The target was Asp3, a protein of the streptococcal accessory Sec system, possibly represented here by a single domain. Its site was a face of β-strands bordered by loops, mixing nonpolar patches with several arginines.

Target sequence: MTRQLLKKIEWQDVRSGSTYLYGSLLRIEEDGQAILDNERMAPGKPLANFLSRTNYQGNRFSPILPILEAGQTYDVVANLETIPENRYYIQIDFFNRQNETIQSKIFRVGEERFVCPEDTFSYQLTVRSAGCSRLTYRNVTLYHVTQEASEEISLPSASYQKENLPEELDFIRDLIHLEQ

Starting design, a 65-residue helical minibinder: DNEREKKILDYLKKVIKTGKDQGKSIQEIVDLFFAALSKFDNAGLMNYKLIDEAMDILEDYLDSQ

Predicted complex (target, then binder):
Amino acid sequence: MTRQLLKKIEWQDVRSGSTYLYGSLLRIEEDGQAILDNERMAPGKPLANFLSRTNYQGNRFSPILPILEAGQTYDVVANLETIPENRYYIQIDFFNRQNETIQSKIFRVGEERFVCPEDTFSYQLTVRSAGCSRLTYRNVTLYHVTQEASEEISLPSASYQKENLPEELDFIRDLIHLEQ
Amino acid sequence: DNEREKKILDYLKKVIKTGKDQGKSIQEIVDLFFAALSKFDNAGLMNYKLIDEAMDILEDYLDSQ
Repeated sequence: MTRQLLKKIEWQDVRSGSTYLYGSLLRIEEDGQAILDNERMAPGKPLANFLSRTNYQGNRFSPILPILEAGQTYDVVANLETIPENRYYIQIDFFNRQNETIQSKIFRVGEERFVCPEDTFSYQLTVRSAGCSRLTYRNVTLYHVTQEASEEISLPSASYQKENLPEELDFIRDLIHLEQ
Repeated sequence: DNEREKKILDYLKKVIKTGKDQGKSIQEIVDLFFAALSKFDNAGLMNYKLIDEAMDILEDYLDSQ
């Protein structure tokens, strides 16, 4: 197995529109690493988002994420830390030309191997909180992997909103009445 | 506490099942799952072990797609 470096994404590569800093204190260290402080970054909260294509309002913008070849295998390596330790996830979403999600993956701390789906037009990578109060971001690095057969995962879809939560949200009231 | 935690996990599984039964997209289901998880967390009902169990549920769903 051989890995070739495609891109190392450091904080200076992150544009203001690709970070979710609302309610957070951001500090950039002299070495370029970013420290995000928030009293509680709730589980699922997106902390950083990187796109492979940026066409609107950014005519001069280069995409942060590298171009991937359909059917090829890649590794993503997260070089970041949280307080408490290991409280983050990486989400990767693949889209077709109709901007429909055709595949999503969520993986835990460290690194993950994935196959770029056949109908991929664009993709995004999101660093998400798993319940943390600090994120120290050094980089997220992508590698191309050779000498292994591609793995295929299918199901295209468009993404949509929270307003269709099941009617059973009322049971949250019952849970709140239970003491721990 | 175990009964409360089981109900939370069962609800999160139901978010996925209901979304699939309604023909919702992958991203719609993920957004609904995180919205529900966030509500439980804001209500002070989550701990790290339970969050990790919730994320196992979501990861299993995504891997099965």

All structures and outcomes here were computed from models of the interface, and none was measured.

The starting design, the first template, bound through helices 2 and 3 in the model. Its L37, D41 and I51 surrounded target P43, F34 lay against target G44 and R128, and Y48 against target P84, R87 and G131. Binder M55 covered target Y89, while L58 and L62 rested on target I106. Binder D52 formed a salt bridge with target R87, as D56 and E59 did with target R108.

With S25L+F40W, predicted affinity stayed about where it was. Binder position 25, in a loop, had no steady contact as serine or leucine, and position 40 in helix 2 lost only a faint touch on target I172. The pose shifted, but neither larger side chain found a partner, and the template was kept.

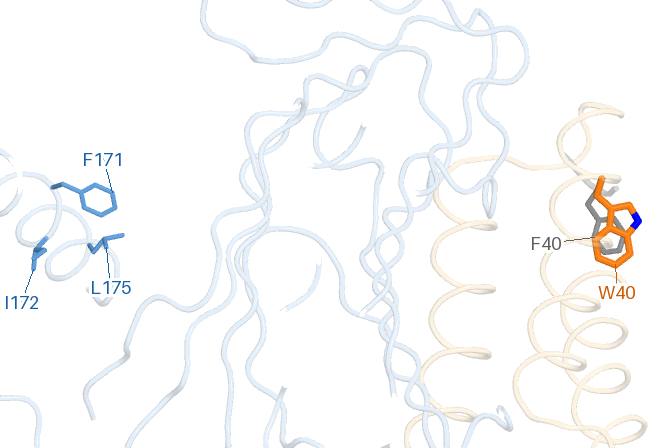
Binder F40W near target F171, I172 and L175, with the old side chain gray, the new one orange and target residues blue. Only one of the repeated predictions is pictured each time, with dashes for its possible hydrogen bonds; the text follows the consensus of the predictions, so the two can differ.

The model said K39Y+L58V greatly weakened the interface. Binder K39 had grazed target I172, whereas tyrosine made no steady contact. V58 still reached target I106, though a shorter, β-branched residue may fill that spot less well. The shifted pose gave binder Y48 a hydrogen bond to the target G131 backbone, but also put binder E59 near target E111, a likely repulsion.

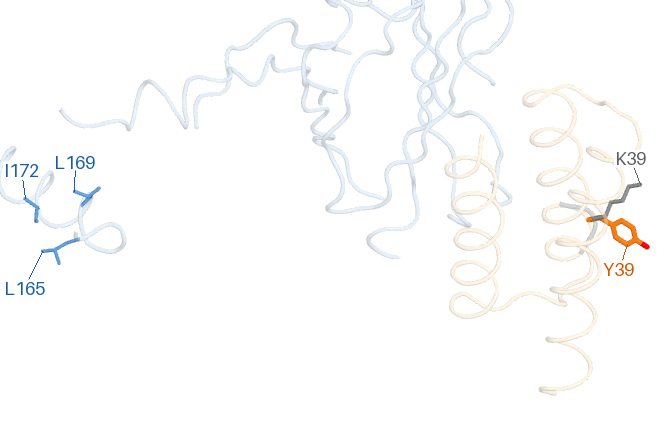
Binder K39Y with target L165, L169 and I172.

Predicted binding under K39L+D52Q was severely impaired. Binder L39 gained packing on target I172, but neutral Q52 only brushed target N86 and R108, giving up the salt bridge to target R87 and a backbone hydrogen bond. As the pose moved, binder F34 left target R128, and Y48 left target P84 and G131. The lost charge was a plausible cause, though it was not tested alone.

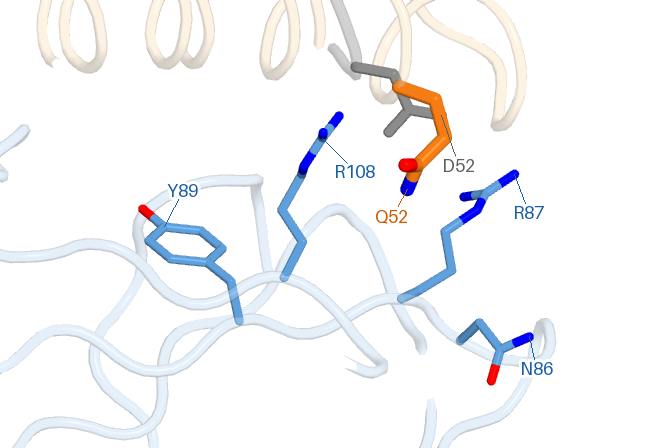
Binder D52Q with target N86, R87, Y89 and R108.

Checked in silico, K7A+N42D looked like a wash, and the template stayed. Neither binder position, in helices 1 and 2 respectively, held a steady contact before or after. A shift in pose removed the backbone hydrogen bond between binder D52 and target R108, suggesting that this bond was dispensable.

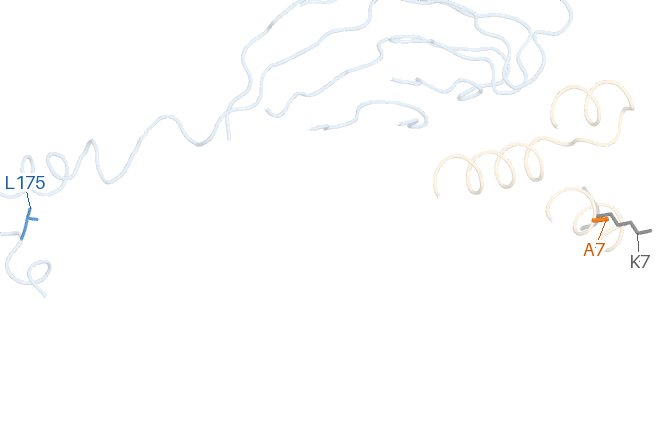
Binder K7A with target L175.

If T18H+V30P was made, the binder was expected to bind far worse. Binder H18 in helix 1 picked up faint contact with target E168 and L169, and P30 skimmed target Q91 as valine had. The pose shifted, bringing binder I26 onto target S104 and Q27 onto target D93 and F95, while D52 again lost its backbone bond. These contacts did not explain the drop, but proline, lacking an amide hydrogen, may have strained helix 2.

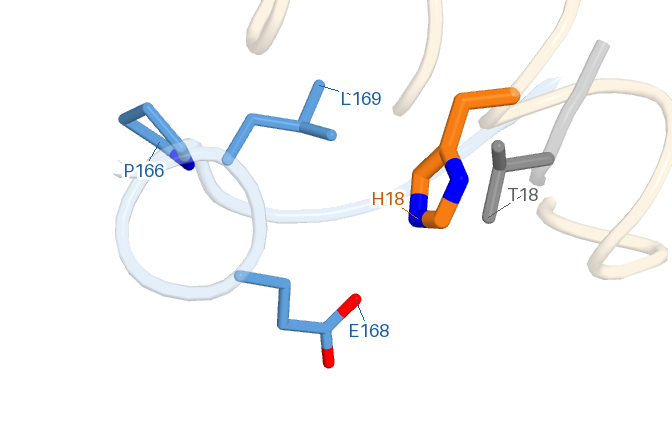
Binder T18H with target P166, E168 and L169.

With A36I+D41Q, computed affinity fell sharply. Binder position 36 remained out of contact, and Q41 lay against target P43 as aspartate had. The pose moved, and binder Y48 gained its bond to the target G131 backbone. The contacts offered no clear cause, although removing an acid near target R40 could have mattered.

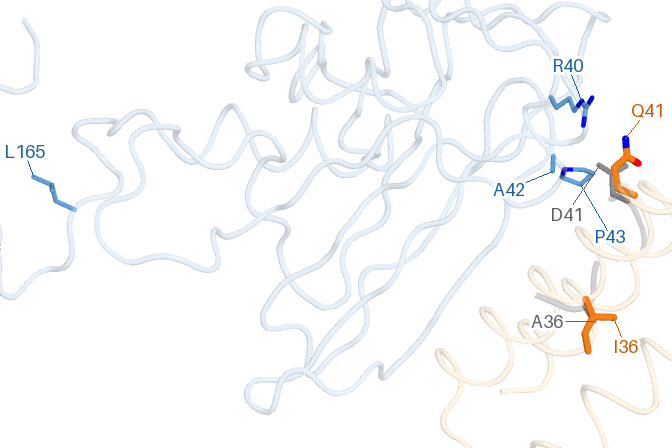
Binder D41Q and A36I with target R40, A42, P43 and L165.

The model said L58I+D63S was far weaker, and it could not place the binder with confidence. In the template, L58 had rested on target I106 and D63 had just reached target K105. As in the valine round, a β-branched residue at binder position 58 accompanied a large loss, hinting that leucine suited the helix or the packing better.

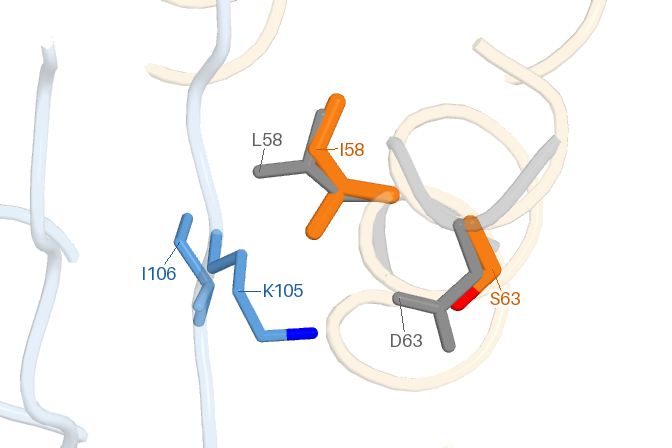
Binder L58I and D63S laid onto the earlier pose, with target K105 and I106.

Predicted binding under K20I+V30I was improved, and this design became the template. Binder position 20 in helix 1 made no steady contact either way. V30 had only grazed target Q91, while the longer isoleucine also reached lightly to target D93 and S104. The pose adjusted, and binder Q27 gained a hydrogen bond to target D93. A closer fit of helix 2 on the strands was the likely benefit, though K20I could have contributed.

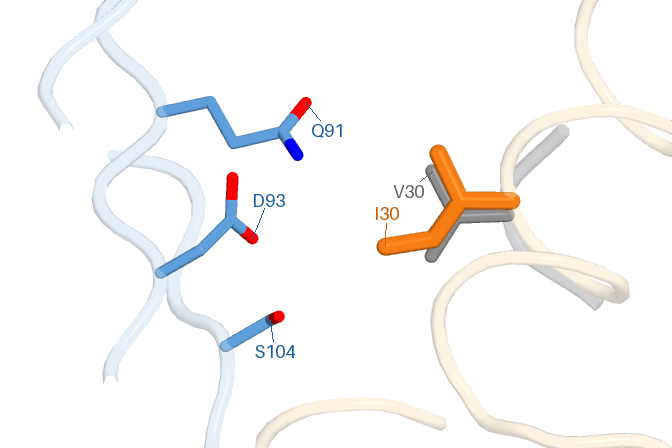
Binder V30I with target Q91, D93 and S104.

Checked in silico, D52A+L62Q looked like a major downgrade, with no reliable pose. Alanine could not replace binder D52's salt bridge to target R87, and glutamine put a polar group where L62 had covered target S104 and I106. Helix 3 may thus have lost its hold in two places at once.

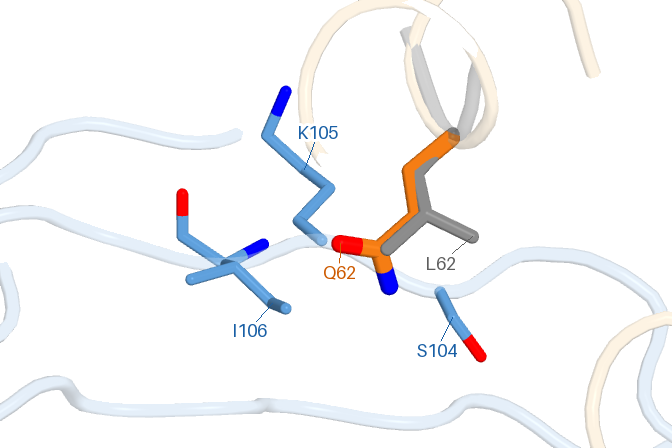
Binder L62Q laid onto the earlier pose, with target S104, K105 and I106.

If I30V+Y48G was made, the binder was expected to bind worse. Returning to valine shrank that position's reach to target Q91 alone, and binder Q27 lost its bond to target D93. Glycine removed the ring that had lain on target P84, R87 and G131. A backbone hydrogen bond from G48 to target R87 and new packing of binder I51 on target A130 apparently did not compensate.

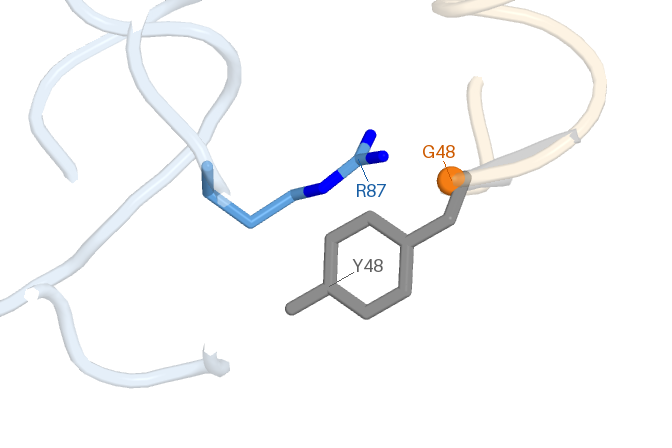
Binder Y48G with target R87, the old binder laid onto the new pose.

With Q22N+Q27T, predicted affinity rose, and both changes joined the template. Binder position 22 in helix 1 stayed out of contact. Q27 had hydrogen-bonded to target D93 and leaned on target T101; the more compact threonine nestled against target D93, F95 and T101 and bonded to T101 instead. Binder D31 also gained a salt bridge to target R128, F34 reached target I106, and Y48 bonded to the target G131 backbone. The shorter side chain may have let helix 2 settle closer, although it was not tried separately.

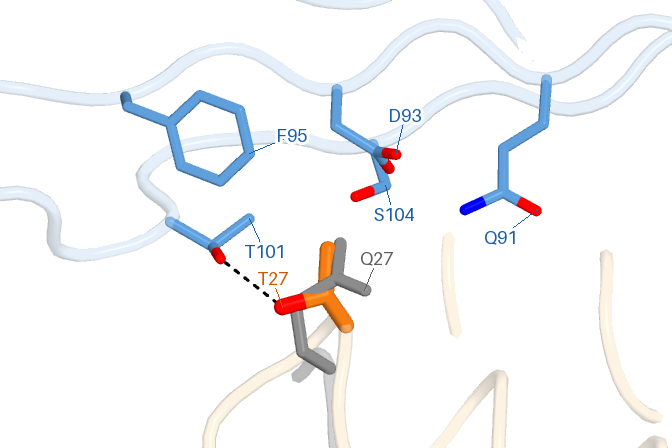
Binder Q27T with target Q91, D93, F95, T101 and S104.

The model said L37Q+I51V weakened the interface substantially. Both binder residues had sat against target P43. In the different pose that resulted, Q37 barely reached target I106 and V51 lay on target Y89 and I106. Making one side chain polar and the other smaller probably undid the nonpolar grip on the proline.

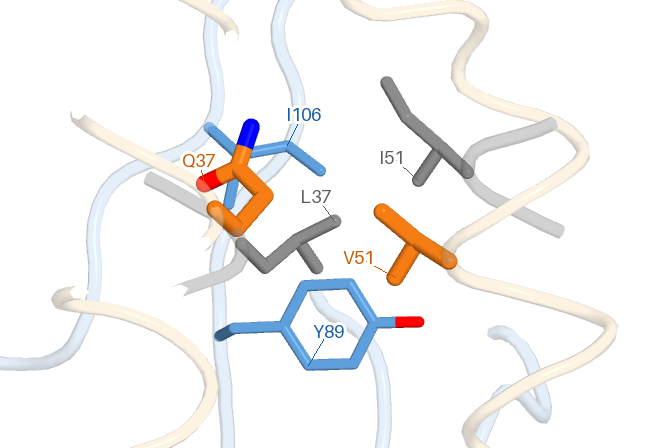
Binder I51V and L37Q with target Y89 and I106, the old binder laid onto the new pose.

Predicted binding under I26L+Y48F was impaired. Binder L26 extended beyond target T101 to Q103 and S104, but neighbouring T27 came away from target D93 and F95. F48 kept the ring's packing but, lacking a hydroxyl, lost the hydrogen bonds to target R40 and the G131 backbone. Either loss could have accounted for the decline.

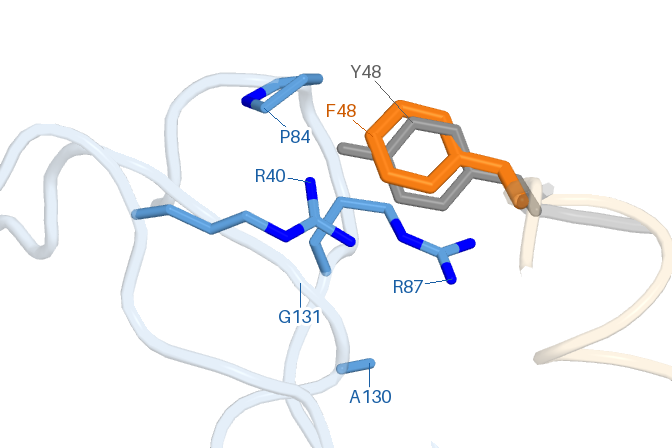
Binder Y48F with target R40, P84, R87, A130 and G131.

Checked in silico, D52H+M55I looked like a steep downgrade. Binder H52 hydrogen-bonded to target R108 but gave up the salt bridge to target R87. I55 kept target Y89 and lay against R108, yet lost methionine's reach to I106 and its backbone bond to R108. Binder F34 and Y48 also shed contacts, and binder E59 approached target E111. Every replacement of D52 had now come with a large loss, consistent with a need for its charge.

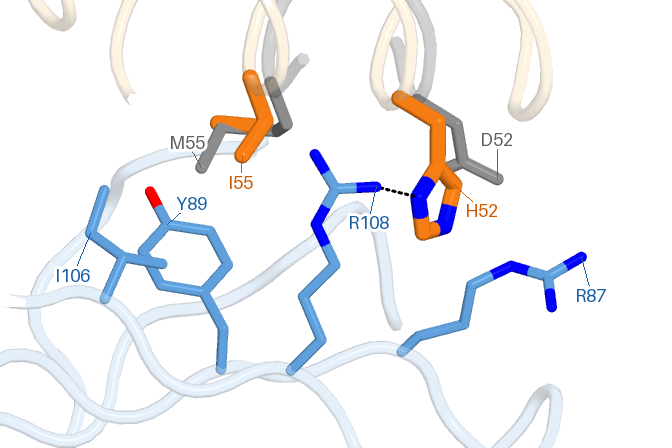
Binder M55I and D52H with target R87, Y89, I106 and R108.

If L37P+N42H was made, the binder was expected to bind much worse. Binder position 42 brushed target A42 both before and after, but P37 lost leucine's contact with target P43. Further along helix 2, binder T27 lost its packing on target D93, F95 and T101, suggesting that proline had disturbed the helix.

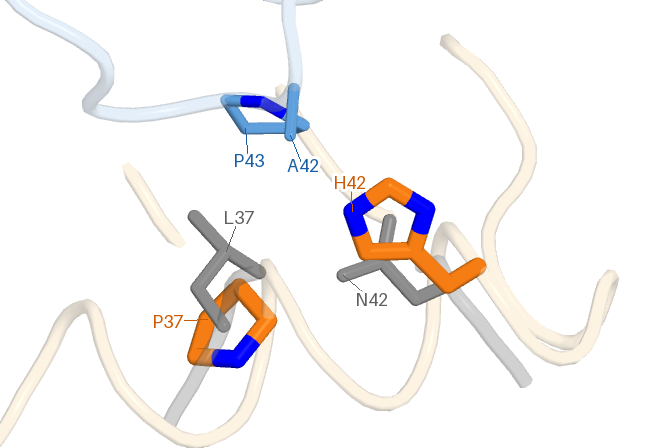
Binder N42H and L37P with target A42 and P43.

With D31Y+Y48F, computed affinity decreased. Binder Y31 found no steady contact to replace the salt bridge with target R128, and F48 again kept its packing without the hydrogen bonds. Binder T27 also slipped off target D93, F95 and T101. The polar links seemed useful, but their separate contributions were unresolved.

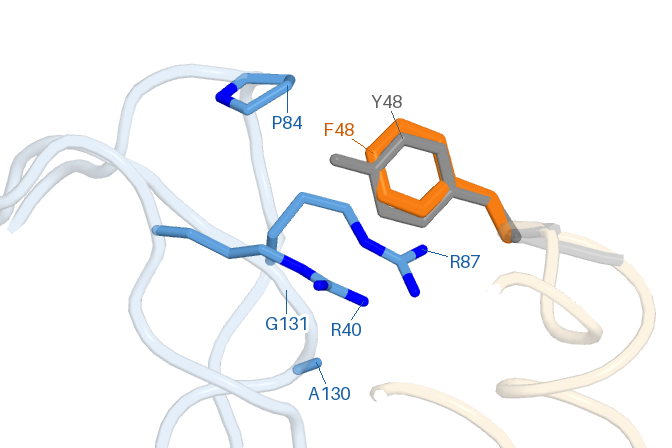
Binder Y48F with target R40, P84, R87, A130 and G131.

The model said I26K+I51T greatly weakened the interface, leaving no trustworthy pose. Binder I26 had rested on target T101 and I51 on target P43. Putting a charge at one and a hydroxyl at the other probably spoiled nonpolar packing on both helices.

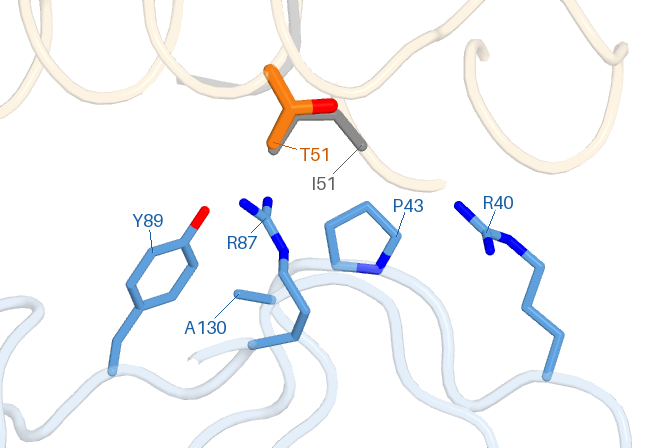
Binder I51T laid onto the earlier pose, with target R40, P43, R87, Y89 and A130.

The best design carried K20I+Q22N+Q27T+V30I. It was predicted to bind better than the start, with a confidently modelled interface.

Final sequence: DNEREKKILDYLKKVIKTGIDNGKSITEIIDLFFAALSKFDNAGLMNYKLIDEAMDILEDYLDSQ

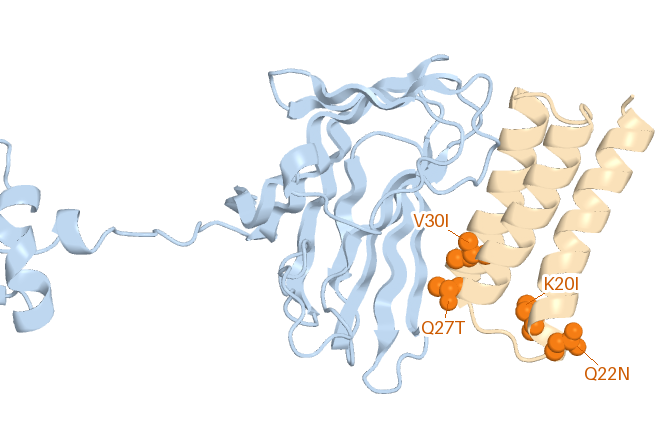
The final complex, with the target pale blue, the binder pale orange and side chains that differ from the start as orange spheres.

Since changes came in pairs, the preferences at single positions remained inferences. The predictions favored a nonpolar centre: binder L37 and I51 on target P43, F34 and M55 on target Y89 and I106, and leucines at 58 and 62 on target I106. At the start of helix 2, they favored I26 on target T101, a compact hydrogen-bonding threonine at 27 beside target D93, F95 and T101, and isoleucine at 30 on target Q91.

Around that centre, the favored design paired acids with the target's arginines: binder D31 with R128, D41 with R40, D52 with R87, and D56 and E59 with R108, though these last two were never varied. Binder position 48 did best as tyrosine, offering both a ring for the target's loops and a hydroxyl for hydrogen bonds. The predictions argued against neutralizing D52, placing proline in helix 2, putting smaller or polar residues against target P43, using β-branched residues at 55 or 58, and letting binder E59 drift toward target E111.